# A nanobody against a nuclear receptor domain-containing protein

The starting design is a nanobody that rests on its target, a bilaterian nuclear receptor domain-containing protein, through all three CDRs and part of its framework.

Target: MPLENDACDLPTACCPVCGDKVSGYHYGLPTCESCKGFFKRTVQNKKEYHCTDTGACTIDRVHRKRCAHCRFQKCLSVGMRTEGISFL

Starting nanobody: QVQLVESGGGLVQAGGSLRLSCAASGSSFYYYYDGWYRQAPGKQRELVATIYHRIPPYYADSVKGRFTISRDNAKNTVYLQMNSLKPEDTAVYYCRHETVYGYMAYDYWGQGTQVTVSS

Predicted complex (target, then binder):
């Protein structure tokens, strides 16, 4: 199936969490380095976040640091997997 | 501009079923991040289900096994089949269509459709 480019300049080059430049395959799908690190830290340290807004914050490169709760929820919803992450 | 219209809500008894529809105009559902959210009075908007190209759909724990998200690309429509409805599923249901371009997200929301589940 052809990839649709109207959602992103290069469909396989954009992180499905935030739209930043993909750095490689991490935790089951292509992501940027920032979301890779964020997901690892969240899972490894068993962090729990609370959304202080609507529970449906926009996550993109510019806004991804504004709500860790919604960022992590989006990581899970796009299919990032915990396999290979050592827990404490 | 992208416009989203939800339909299919209503009043139903516990144990019943409803099918929500979200029809889009001005956009395609190919490779977009689409989902359903719900909001009960006095609560934050809650993610219910998402559909994204090539990835199995994601469901909130509270609806797994009861709700199914799907899409029909020819009709530019995303569906939420809701089975075994419970009173706690009562909420306004919103569809969300999100695209990312140039490192920015563009979110579009429907106006919402009321789902009421009576005991």
């Amino acid at each position: 199936m052809p990839l649709e480019n109207d959602a992103c300049d290069l469909p396989t080059a954009c992180c499905p969490v935030c739209g930043d430049k993909v750095s490689g395959y991490h935790y089951g799908l292509p992501t940027c380095e920032s979301c890779k690190g964020f997901f690892k830290r969240t899972v490894q340290n068993k962090k729990e976040y609370h959304c202080t807004d609507t529970g449906a914050c926009t996550i993109d490169r510019v806004h991804r640091k504004r709500c860790a709760h919604c960022r992590f929820q989006k990581c899970l919803s796009v299919g990032m997997r915990t396999e290979g992450i050592s827990f404490l | 501009q992208v416009q989203l219209v939800e339909s299919g809500g209503g009043l139903v008894q516990a144990g019943g079923s409803l099918r929500l529809s979200c029809a889009a105009s001005g956009s395609s559902f190919y490779y977009y991040y689409d989902g359903w959210y719900r909001q009960a009075p006095g609560k934050q908007r809650e993610l219910v289900a998402t559909i994204y190209h090539r990835i199995p759909p994601y469901y909130a724990d509270s609806v797994k096994g009861r709700f199914t998200i799907s899409r029909d690309n020819a009709k530019n429509t995303v569906y939420l089949q809701m089975n075994s409805l419970k009173p706690e599923d009562t909420a306004v249901y919103y569809c969300r269509h999100e695209t990312v371009y140039g490192y920015m997200a563009y979110d579009y929301w429907g106006q919402g459709t009321q789902v009421t589940v009576s005991s």

Residues are numbered sequentially along each chain, not by an antibody scheme. CDR1 and CDR2 meet the target's helix around K74–V78, while the framework and CDR3 follow its C51–V62 loop. All structures and effects on binding here come from computation, not experiment. Each step is compared with the working design, the best so far.

## CDR3 and the target's loops

What does A105S do, given that the nanobody's A105 lies against target D60 and hydrogen-bonds to it through the backbone? It underperforms in silico, with no reliable pose. Serine keeps the backbone, so its added polarity is the likely cost.

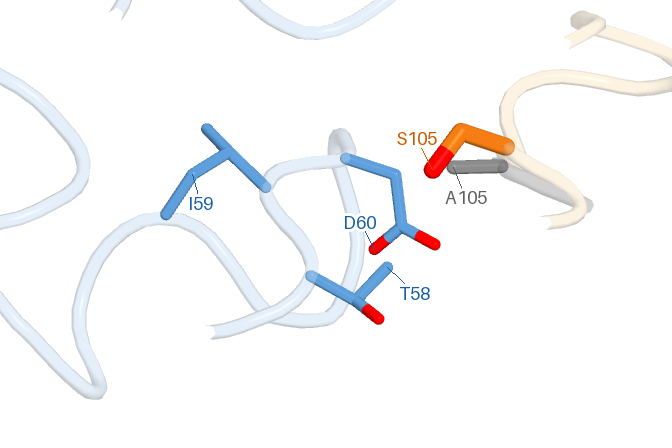
A105S near target T58, I59 and D60, with the old side chain gray, the new one orange and target residues blue. These views use one predicted model apiece and draw its polar contacts as dashes; the discussion ignores those that don't recur across predictions.

How does Y103F fare, where the tyrosine rests on target D20 and R61 and pairs backbones with R61? It underperforms by a wide margin, and its placement is uncertain. Only a hydroxyl is removed, which suggests that this group suits the charged surroundings.

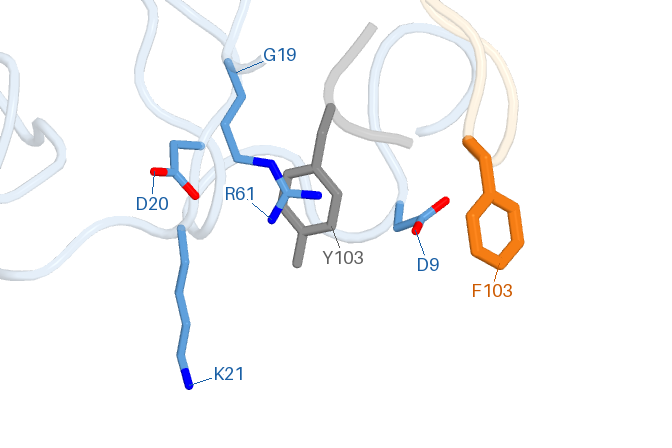
Y103F, laid onto the earlier pose, near target D20, K21 and R61.

What follows from E98Y+D107N, which replaces a salt bridge to target K74 and a hydrogen-bond partner of target T58? The pair underperforms badly in silico, leaving no dependable pose. Losing the salt bridge is a plausible cause, but both replacements remove a negative charge and their effects cannot be separated.

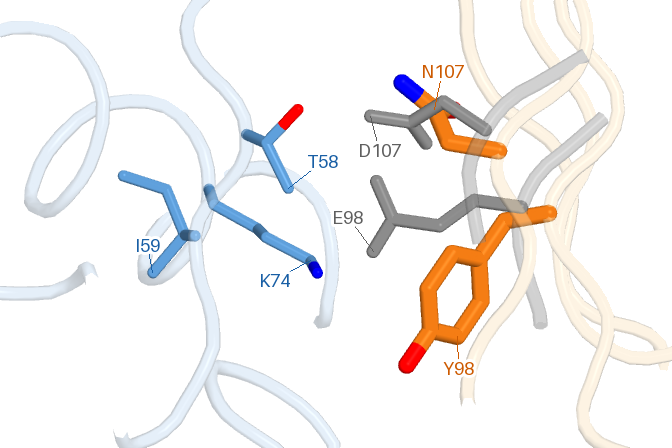
E98Y+D107N, laid onto the earlier pose, near target T58, I59 and K74.

What about Y103L, at the tyrosine lying on target D20 and R61? This also heavily underperforms, without a trustworthy pose. Neither leucine nor phenylalanine substitutes, so hydrophobic bulk alone seems insufficient here.

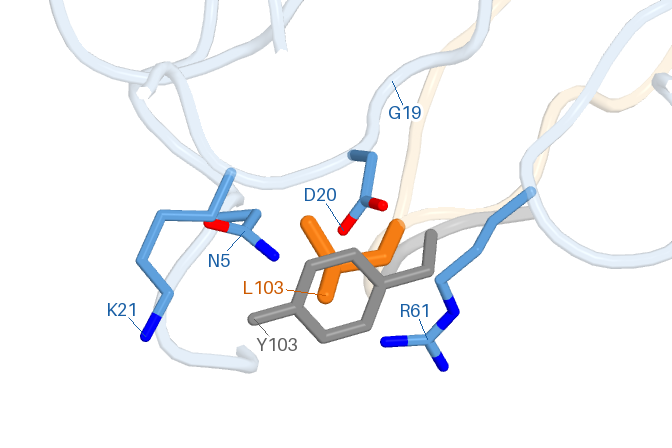
Y103L near target D20, K21 and R61.

## The helix face and the edges of the site

How does Y58L change things, where the CDR2 ring lies against target L76 and S77? The variant underperforms in silico and cannot be placed with confidence. Leucine probably covers this helix surface less well than a flat ring.

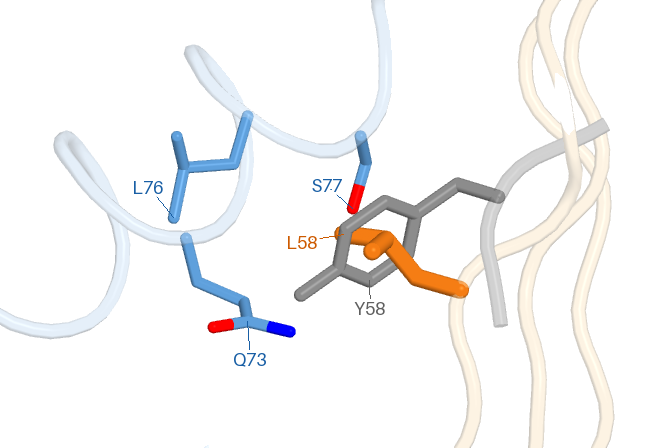
Y58L near target Q73, L76 and S77.

What happens with Y30K, at a CDR1 position lacking steady target contact? It performs about level with the working design and is not kept. The lysine finds no lasting partner either, which may explain why the new charge matters little.

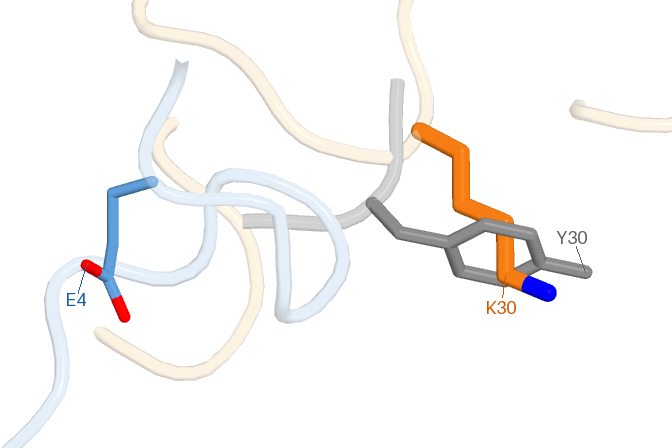
Y30K near target E4.

And Y58N, at the ring covering target L76 and S77? It underperforms by even more than leucine, again with no clear pose. A small polar side chain presumably gives up the hydrophobic contact that leucine partly preserves.

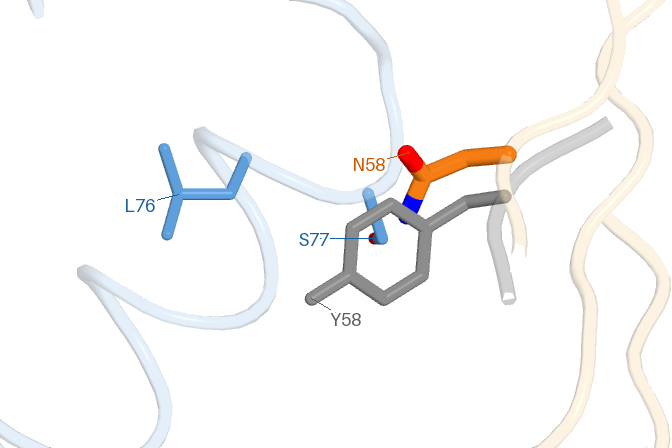
Y58N near target L76 and S77.

## CDR3 and its neighboring loops

What is the effect of Y101D, where the tyrosine only grazes target C8? The design underperforms sharply in silico, and no convincing pose emerges. So faint a contact hardly explains this, but aspartate may be repelled by the target's nearby D6 and D9.

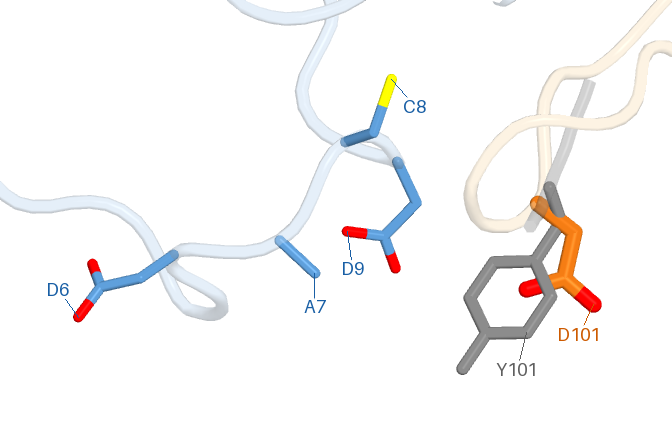
Y101D near target D6, A7, C8 and D9.

What does A105L do at the alanine that touches and hydrogen-bonds to target D60? It outperforms in silico and becomes the working design. Leucine lies against target C18 as well as D60, and the pose shifts: the nanobody's Y30 reaches target D9, its H53 reaches P11, and its Y103 hydrogen-bonds differently to R61. Given serine's result, this spot appears to favor a larger nonpolar side chain.

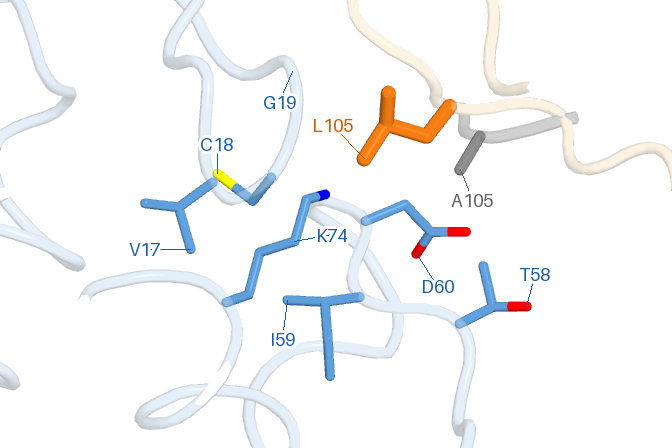
A105L near target C18, G19 and D60.

How does R96N+Y101A fare? In the shifted pose, R96 hydrogen-bonds to the backbone of target A56 and C57, while Y101 leans on target E4 and bonds to its backbone. The combination greatly underperforms, with no reliable pose. Asparagine may be too short to make arginine's bonds, though alanine could share the blame.

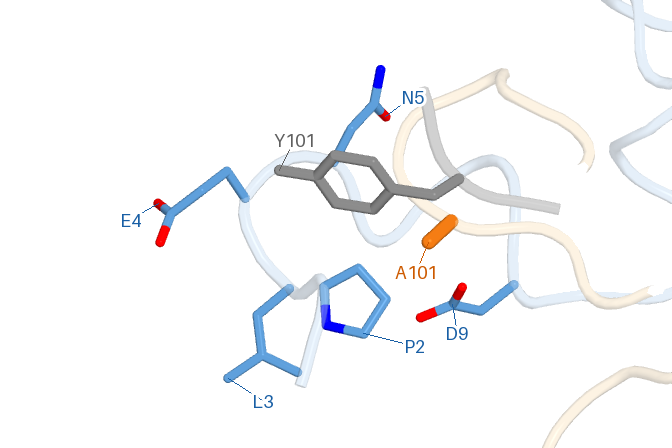
Y101A, laid onto the earlier pose, near target L3, E4 and N5.

What comes of H53R+Y101R, replacing the histidine on target P11 and the tyrosine on target E4? The pair outperforms in silico and is carried forward. R53 still lies on P11, but R101 has no steady partner. The nanobody's Y30 also lets go of target D9, and its M104 of D60 and V62. These contacts do not explain the gain. Positive charge may suit the target's acidic N-terminal stretch, but neither arginine can be credited alone.

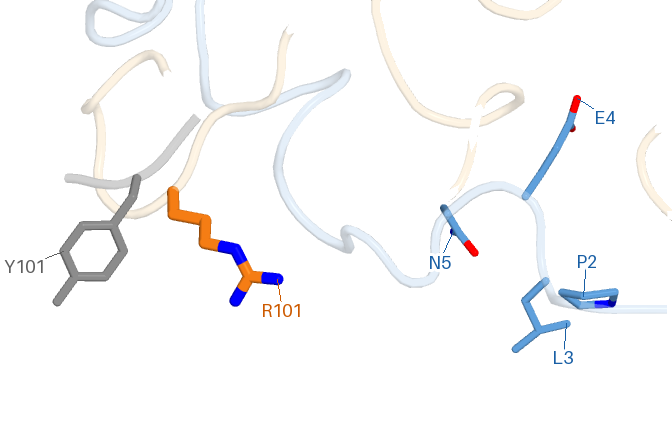
Y101R near target L3, E4 and N5.

## CDR1 and positions across the interface

What does Y32W bring to a position with no consistent target contact? It outperforms the working design in silico and takes its place. Tryptophan makes no steady contact either, yet the nanobody's M104 regains target D60 and V62. The benefit may be indirect, through how the binder's loops settle.

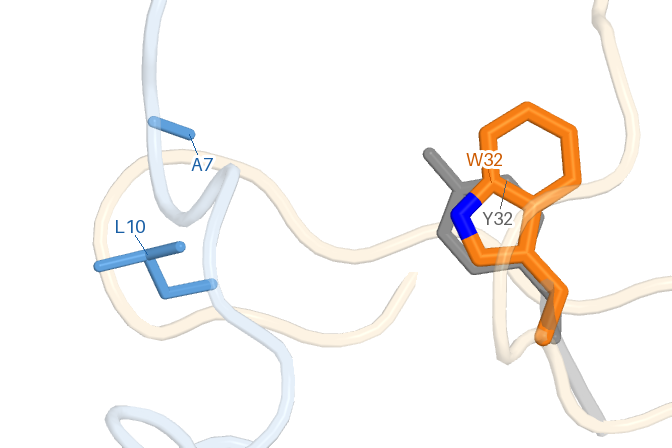
Y32W near target A7 and L10.

How about S28H+G102H, where the serine has no lasting contact and the glycine brushes target A7, C8 and R61? Performance is essentially unchanged, and the pair is not adopted. H28 stays free and H102 only skims target D6 and R61, so the added bulk seems to find little to grip.

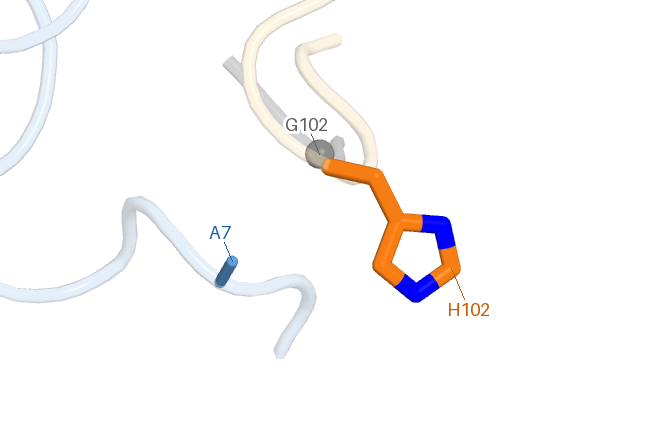
G102H near target A7.

What results from T50I+R96H, when T50 touches target S77 and hydrogen-bonds to its backbone, and R96 bonds to the backbone of target C57? It underperforms severely in silico, with its pose in doubt. Isoleucine lacks threonine's hydroxyl and histidine lacks arginine's reach, so either or both could be responsible.

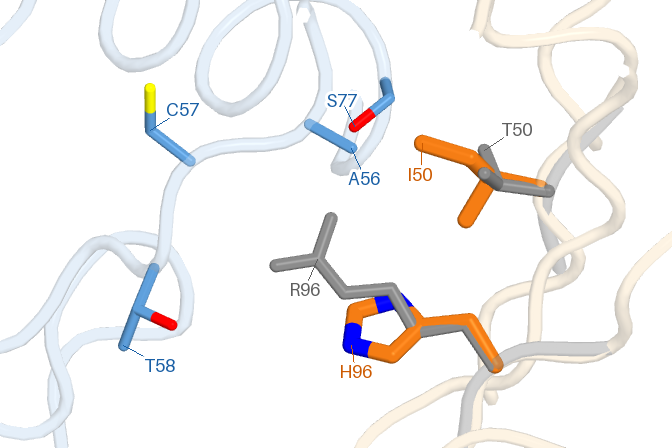
T50I+R96H, laid onto the earlier pose, near target A56, C57, T58 and S77.

What does S28H+Y31N do at CDR1 positions that hold no steady target contact? It roughly matches the working design, which stays as it is. Neither new side chain engages the target, and although the nanobody's R96 adds a bond to the backbone of target A56, this brings no evident advantage.

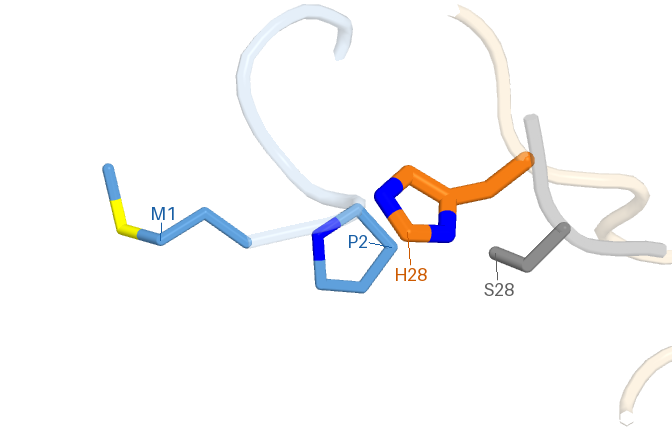
S28H near target M1 and P2.

And Y31N alone, at that same unengaged tyrosine? It too performs about equally in silico and is left out. Asparagine remains without a steady partner, suggesting that this position contributes little to the interface.

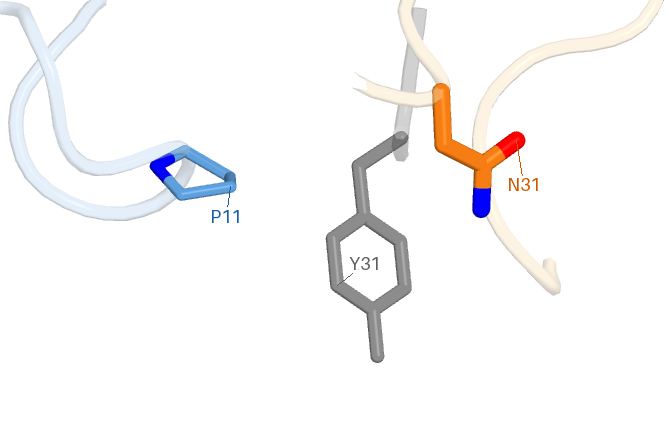
Y31N near target P11.

## The resulting interface

The best design carries Y32W+H53R+Y101R+A105L. It far outperforms the start in silico, although its predicted interface is only moderately confident.

Its sequence: QVQLVESGGGLVQAGGSLRLSCAASGSSFYYWYDGWYRQAPGKQRELVATIYRRIPPYYADSVKGRFTISRDNAKNTVYLQMNSLKPEDTAVYYCRHETVRGYMLYDYWGQGTQVTVSS

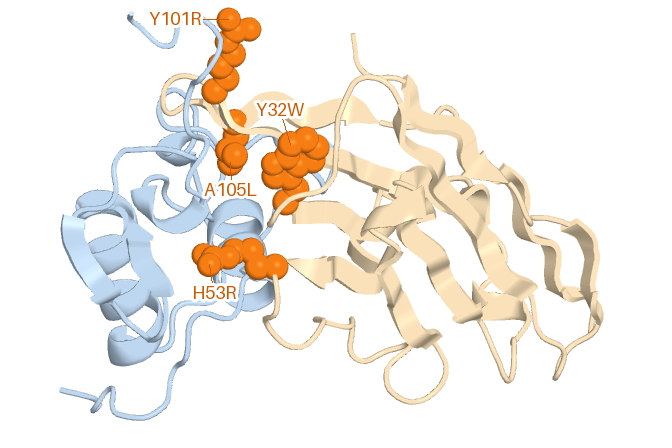
The whole final complex, with the target pale blue, the nanobody pale orange and side chains that differ from the start as orange spheres.

What does this target want from a binder? In CDR3, the predictions favor a nonpolar leucine at 105 against target C18, G19 and D60, and tyrosine at 103 against target C14, D20 and K21. On the helix, they favor an aromatic ring at binder position 58 over target L76 and S77. The nanobody's Y33 and Y52 also cover this region and its framework holds the target's C51–A56 stretch, though these residues go untested.

The predictions also favor keeping the polar links: binder E98 to target K74, D107 to T58, R96 to the C57 backbone and T50 to the S77 backbone. That evidence comes only from paired replacements, as does the support for arginines at 53 and 101. Tryptophan at 32 is predicted to help without steady contact, while binder positions 28, 30, 31 and 102 tolerate the replacements tried. The choices to avoid in silico are serine at 105, phenylalanine or leucine at 103, leucine or asparagine at 58, and aspartate at 101 beside the target's acidic N-terminus.